A binder for this site has to cover aromatic and aliphatic side chains while satisfying the charged groups among them, on a surface that runs from helix into serine-rich loop. The target is a putative transposase from Cyclobacteriaceae, possibly a single domain of it.

Target sequence: MTDIFEPEGIYHIYNRAVGDEKLFKSDDNYFYFLEKFNNYLGNKVATLAYSLIPNHYHFLVKVNSGISDEQLVKAFSDFQNSYSKSYNKVFSRNGSLFQRKFKRKKIKSEEYLTRIIIYIHQNPVKHQLTKSPFEWRFSSFQAYLSDRSSKVSRELALEWFGGMEGFRIAHQENVEKYLPEDLLME

The starting design is a 69-residue minibinder: QKKLDFKAFKEAMFELFGGGFYEPNEKNKKKIISLVEQADDKEFIKKFKELFNNGKYSEALDVYYEYKN

The binder's first and fourth helices lie against the target helix bearing Phe31, Tyr32 and Glu35, while binder loop residues 19 to 23 follow the target loop around Ser150. All structures and outcomes here are computed from predicted complexes and their interfaces, with nothing measured. Every swap is in the binder and is judged against the current lead, initially the starting design.

## Variant 1: positions 17 and 64

Phe17Glu/Tyr64Phe replaces a ring resting on target Glu35 and a tyrosine grazing target Asp28. The variant scores far below the lead, and the binder cannot be placed reliably. A carboxylate beside Glu35 may be repelled, though neither swap is tested alone.

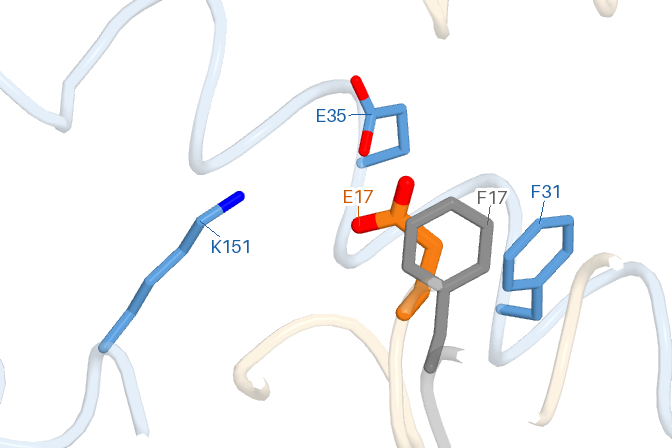
Phe17Glu, with the old side chain gray, the new one orange, and target Phe31, Glu35 and Lys151 blue. These views use one predicted model apiece and draw its polar contacts as dashes; the discussion ignores those that don't recur across predictions.

## Variant 2: positions 14 and 58

Phe14Met/Ser58Arg alters a ring lying against target Phe31, Arg137 and Phe138, and a serine hydrogen-bonded to target Asn39. The modelled interaction gets much weaker. With no trustworthy complex to inspect, lost aromatic packing and crowding by arginine both remain plausible.

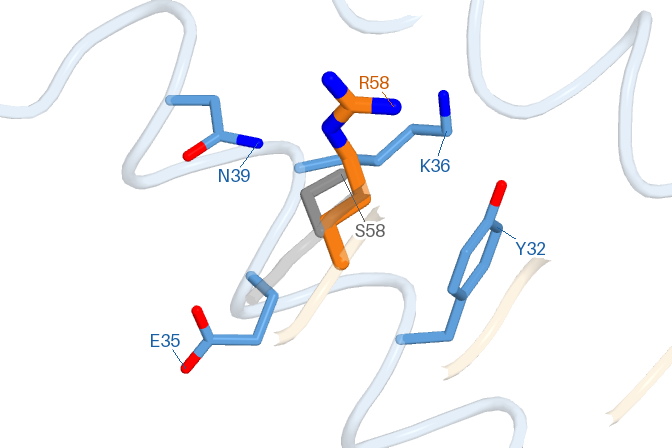
Ser58Arg beside target Tyr32, Glu35, Lys36 and Asn39.

## Variant 3: positions 13, 16, 22 and 61

Met13Trp/Leu16Glu/Tyr22Trp/Leu61Ile spans the interface. Met13 and Leu61 share target Phe31, the Leu16 backbone bonds to target Arg148, and Tyr22 lies along the target loop. By the score, the result is greatly inferior. Its docking is uncertain, and no single swap can be blamed.

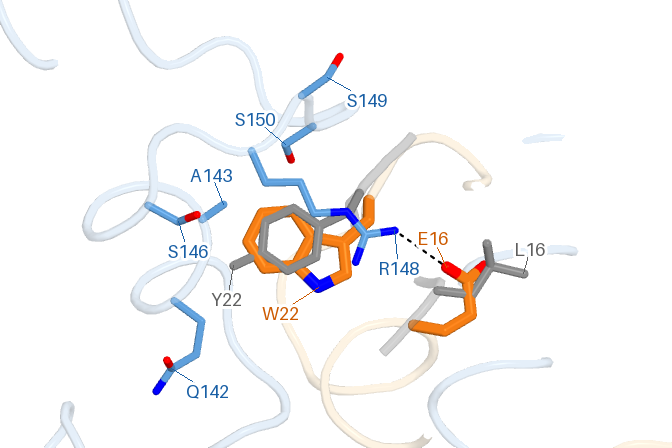
Tyr22Trp and Leu16Glu with target Ser146, Arg148 and Ser150.

## Variant 4: position 61

Leu61Phe enlarges a side chain nestled against target Phe31 and Tyr32. It scores below the lead. The ring keeps Tyr32 but trades Phe31 for target Glu35, and binder Asp62 gains a hydrogen bond to target Ser86. Phenylalanine probably fits this space less well.

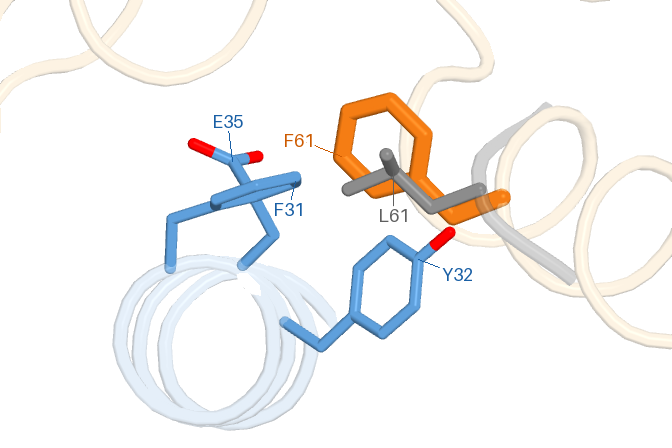
Leu61Phe with target Phe31, Tyr32 and Glu35.

## Variant 5: positions 17 and 61

Phe17Met/Leu61Val trims the residues contacting target Glu35 and the target's Phe31 and Tyr32, respectively. The modelled interaction weakens sharply, and no dependable arrangement emerges. Both replacements are hydrophobic, which suggests that size or shape matters in at least one position.

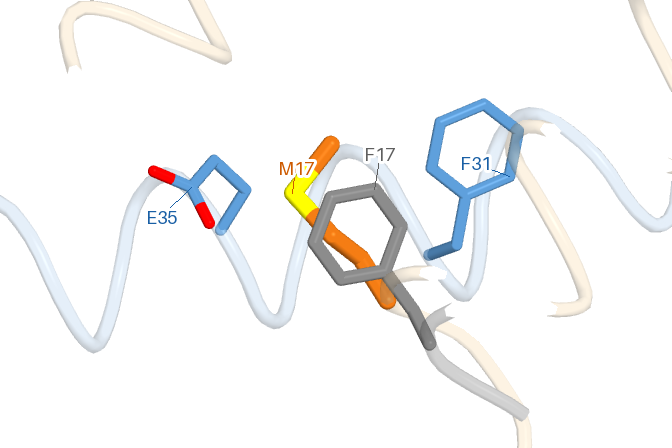
Phe17Met near target Phe31 and Glu35.

## Variant 6: position 23

Glu23Arg reverses a charge paired with target Lys151. The score is essentially unchanged, and the lead stays. Arginine keeps the backbone bond to target Ser149 and adds hydrogen bonds to that serine and the target's Ser150 backbone, perhaps offsetting the lost salt bridge.

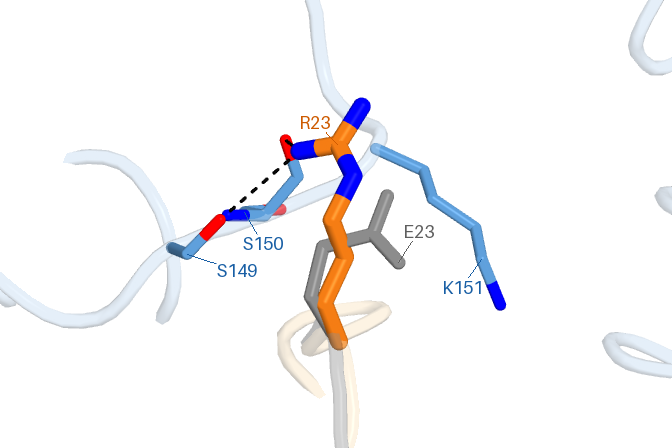
Glu23Arg alongside target Ser149, Ser150 and Lys151.

## Variant 7: positions 17 and 21

Phe17Lys/Phe21Asp replaces the ring on target Glu35 and another surrounded by target Leu34, Phe37, Tyr50 and Val152. This variant is far inferior by the score and has no credible binding geometry. Burying aspartate in that hydrophobic pocket would likely be costly, though the lysine may contribute.

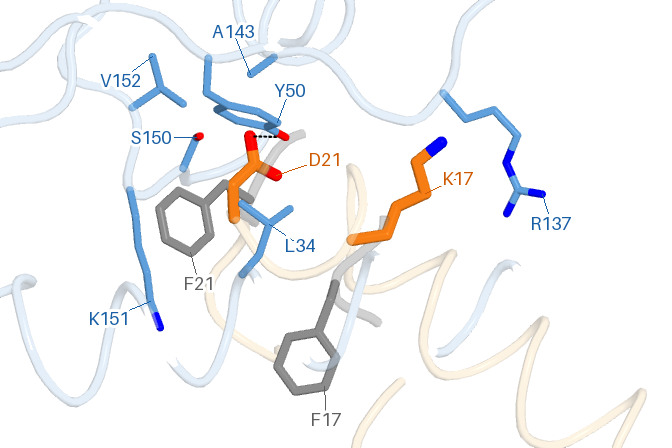
Phe21Asp and Phe17Lys with target Leu34, Tyr50, Arg137 and Val152.

## Variant 8: positions 16 and 59

In Leu16Arg/Glu59Val, the outgoing leucine bonds through its backbone to target Arg148, and the glutamate only brushes target Asn39. The modelled interaction gets weaker. Arg16 pairs with target Glu35 instead, and Val59 makes no lasting contact. The binder loop loses backbone bonds to target Tyr50 and Lys151, which may outweigh the new salt bridge.

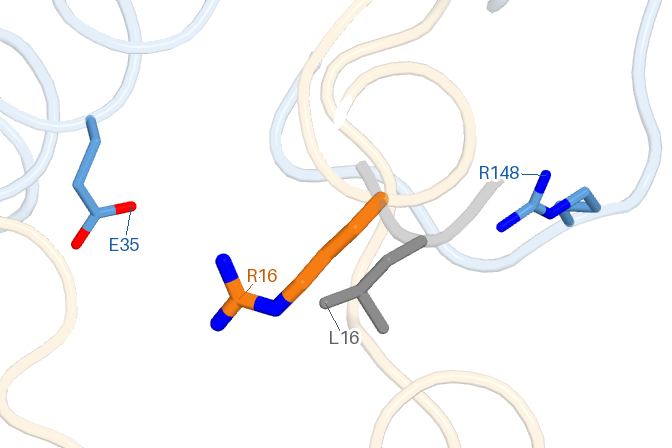
Leu16Arg with target Glu35 and Arg148.

## Variant 9: position 62

Asp62Glu lengthens an acid that leans on and hydrogen-bonds to target Tyr32. It scores above the starting design and becomes the current lead. Glu62 retains those contacts and adds a salt bridge to target Lys36, presumably because the extra methylene supplies the reach.

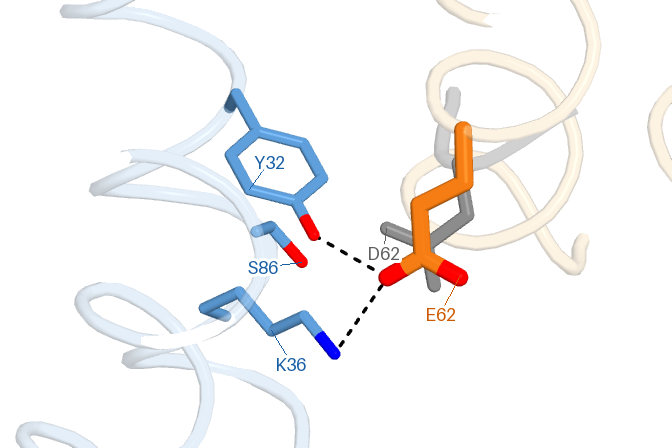
Asp62Glu with target Tyr32, Lys36 and Ser86.

## Variant 10: positions 22 and 58

Tyr22Phe/Ser58Ala removes hydroxyls bonded to the target's Gln142 backbone and Asn39, respectively. The pair is superior by the score and is carried forward. Phe22 still lies against target Ala143, Ser146, Arg148 and Ser150, and Ala58 against target Tyr32 and Lys36. No new contact explains the gain; possibly one or both hydroxyls cost more to bury than their bonds repay.

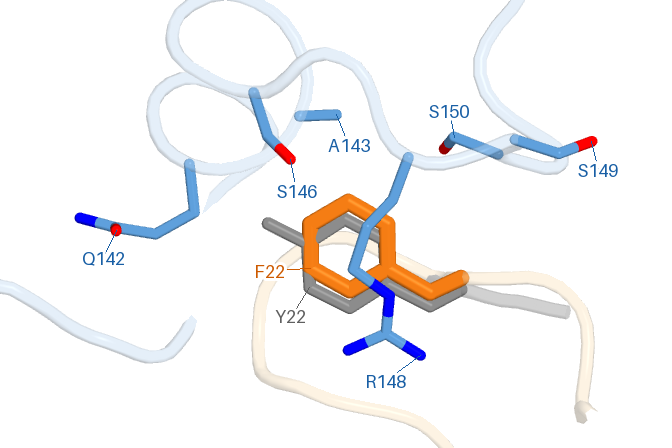
Tyr22Phe among target Gln142, Ala143, Ser146, Arg148 and Ser150.

## Variant 11: position 61

Leu61Phe returns in the current lead, where the leucine contacts target Tyr32. The variant scores far below that lead. Phe61 keeps Tyr32, but binder Phe17 leaves target Phe31 and binder Tyr65 loses a hydrogen bond to target Asp28. The larger ring seems to unsettle its neighbours.

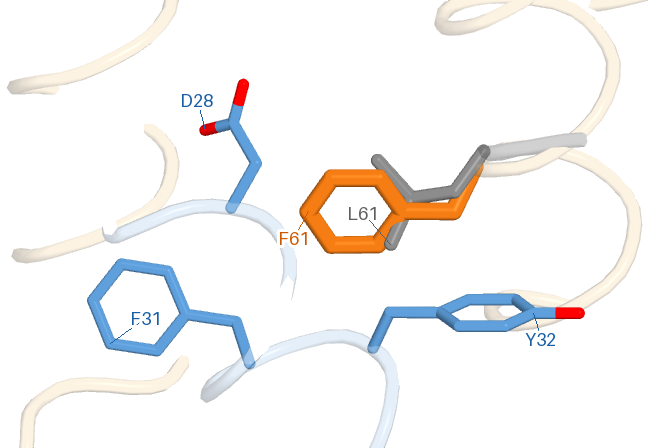
Leu61Phe with target Asp28, Phe31 and Tyr32.

## Variant 12: positions 21 and 28

Phe21Trp/Asn28Gln enlarges the ring in the pocket around target Leu34 and Tyr50, and extends a second-helix residue with no stable target contact. The modelled interaction gets stronger, and both swaps are kept. Trp21 additionally reaches target Thr47 and hydrogen-bonds to target Glu35, while Gln28 just skims target Arg148. The indole's bulk and NH offer a likely explanation, but its effect is not isolated.

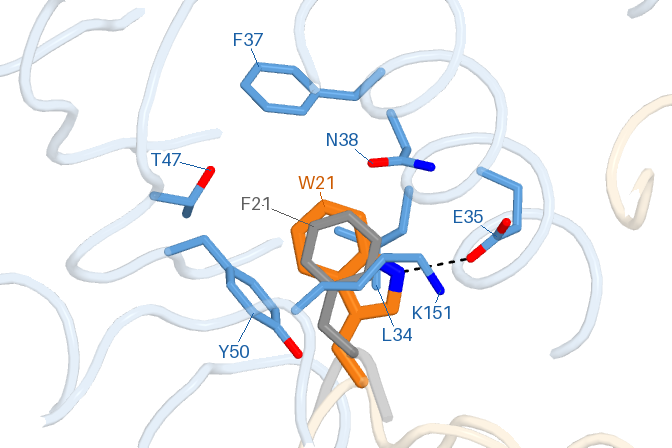
Phe21Trp amid target Leu34, Glu35, Phe37, Thr47 and Tyr50.

## Variant 13: positions 10, 14, 16 and 69

Next is Lys10Tyr/Phe14Tyr/Leu16Ala/Asn69Gln. Lys10 has no consistent partner, Phe14 meets target Asp27, Arg137 and Phe138, and Leu16 and Asn69 graze target Arg148 and Val90, respectively. Superior by the score, this becomes the current lead.

Tyr10 covers target Asp27, Phe31 and Phe138 and hydrogen-bonds to Arg137, while Tyr14 exchanges Asp27 for Phe31. The Ala16 backbone bonds to target Arg148, and Gln69 to the target backbone at Lys89 and Val90. Binder Glu11 also pairs with target Arg137. The broader interface probably helps, though credit belongs to the set.

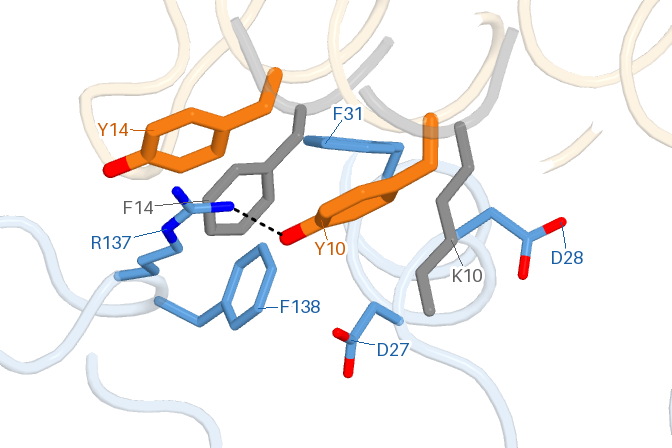
Phe14Tyr and Lys10Tyr with target Asp27, Phe31, Arg137 and Phe138.

## Variant 14: positions 13 and 32

Met13Leu/Ile32Val changes a residue touching target Phe31 and another without a regular target partner. It scores about level with the lead and is not adopted. Leu13 still meets Phe31 and Val32 stays unengaged, suggesting that leucine can stand in for methionine here.

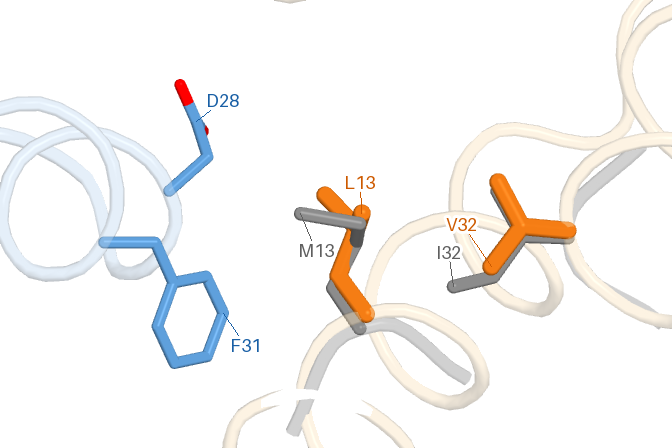
Met13Leu and Ile32Val with target Asp28 and Phe31.

## Variant 15: positions 58 and 62

Ala58Met/Glu62Ile replaces an alanine tucked against target Tyr32, Glu35 and Lys36, and the glutamate bonded to that tyrosine and lysine. The modelled interaction becomes far weaker. Met58 extends to target Asn39, while Ile62 touches Tyr32 without the polar bonds. Their loss, crowding by methionine, or both could be responsible.

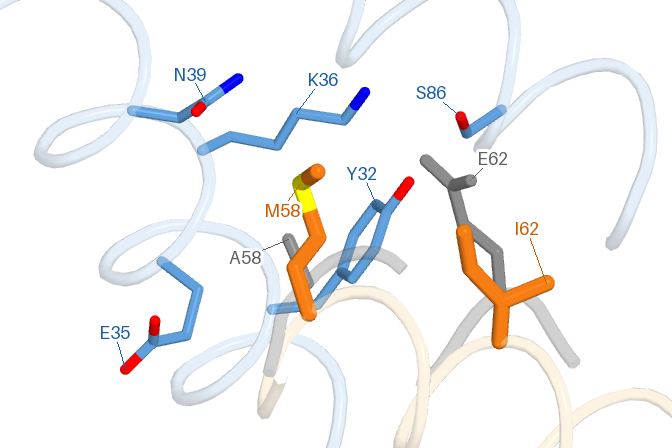
Ala58Met and Glu62Ile with target Tyr32, Glu35, Lys36 and Asn39.

## Variant 16: positions 10, 16, 23 and 61

Tyr10Ile/Ala16Glu/Glu23Lys/Leu61Pro alters residues whose target partners include Phe138, Arg148, Lys151 and Tyr32, in that order. The variant scores far below the lead, with no convincing placement on the target. Proline may disrupt the fourth helix, but the other swaps could also contribute.

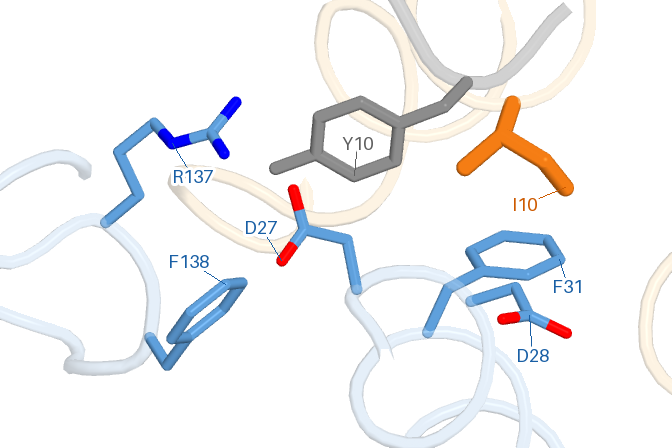
Tyr10Ile with target Asp27, Phe31, Arg137 and Phe138.

## The resulting design

Variant 13 is the best overall and scores far above the start. It carries Lys10Tyr/Phe14Tyr/Leu16Ala/Phe21Trp/Tyr22Phe/Asn28Gln/Ser58Ala/Asp62Glu/Asn69Gln, and its interface is predicted with confidence.

Final sequence: QKKLDFKAFYEAMYEAFGGGWFEPNEKQKKKIISLVEQADDKEFIKKFKELFNNGKYAEALEVYYEYKQ

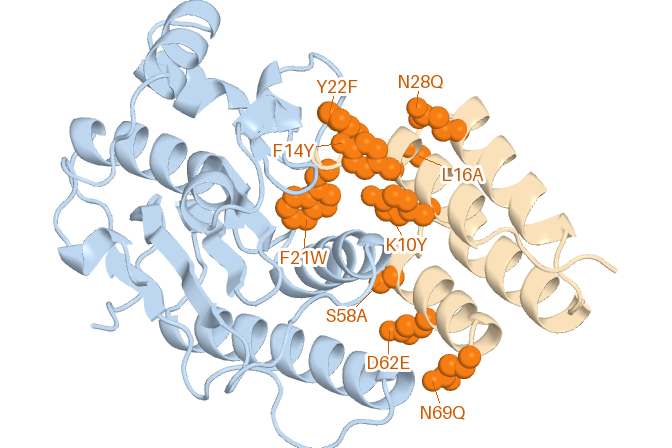
The final complex, with the target pale blue, the binder pale orange and side chains that differ from the start as orange spheres.

## What this target wants

The predictions favor a large aromatic at binder position 21, filling the target pocket lined by Leu34, Phe37, Tyr50 and Val152. Beside it, they favor phenylalanine at 22 and a backbone that hydrogen-bonds along the target loop, while position 23 tolerates glutamate or arginine. On the first helix, the preferred pattern is aromatics at 10, 14 and 17 with methionine or leucine at 13, gathered around target Phe31.

On the fourth helix, the models favor a small residue at 58, leucine at 61 and glutamate at 62, long enough to reach target Lys36 while bonding to target Tyr32. The clearest swap to avoid is phenylalanine at 61. Charges at 17 or 21, long charged residues at 16, bulk at 58, and isoleucine, valine or proline at 61 also look unfavorable, though that evidence comes only from combined swaps.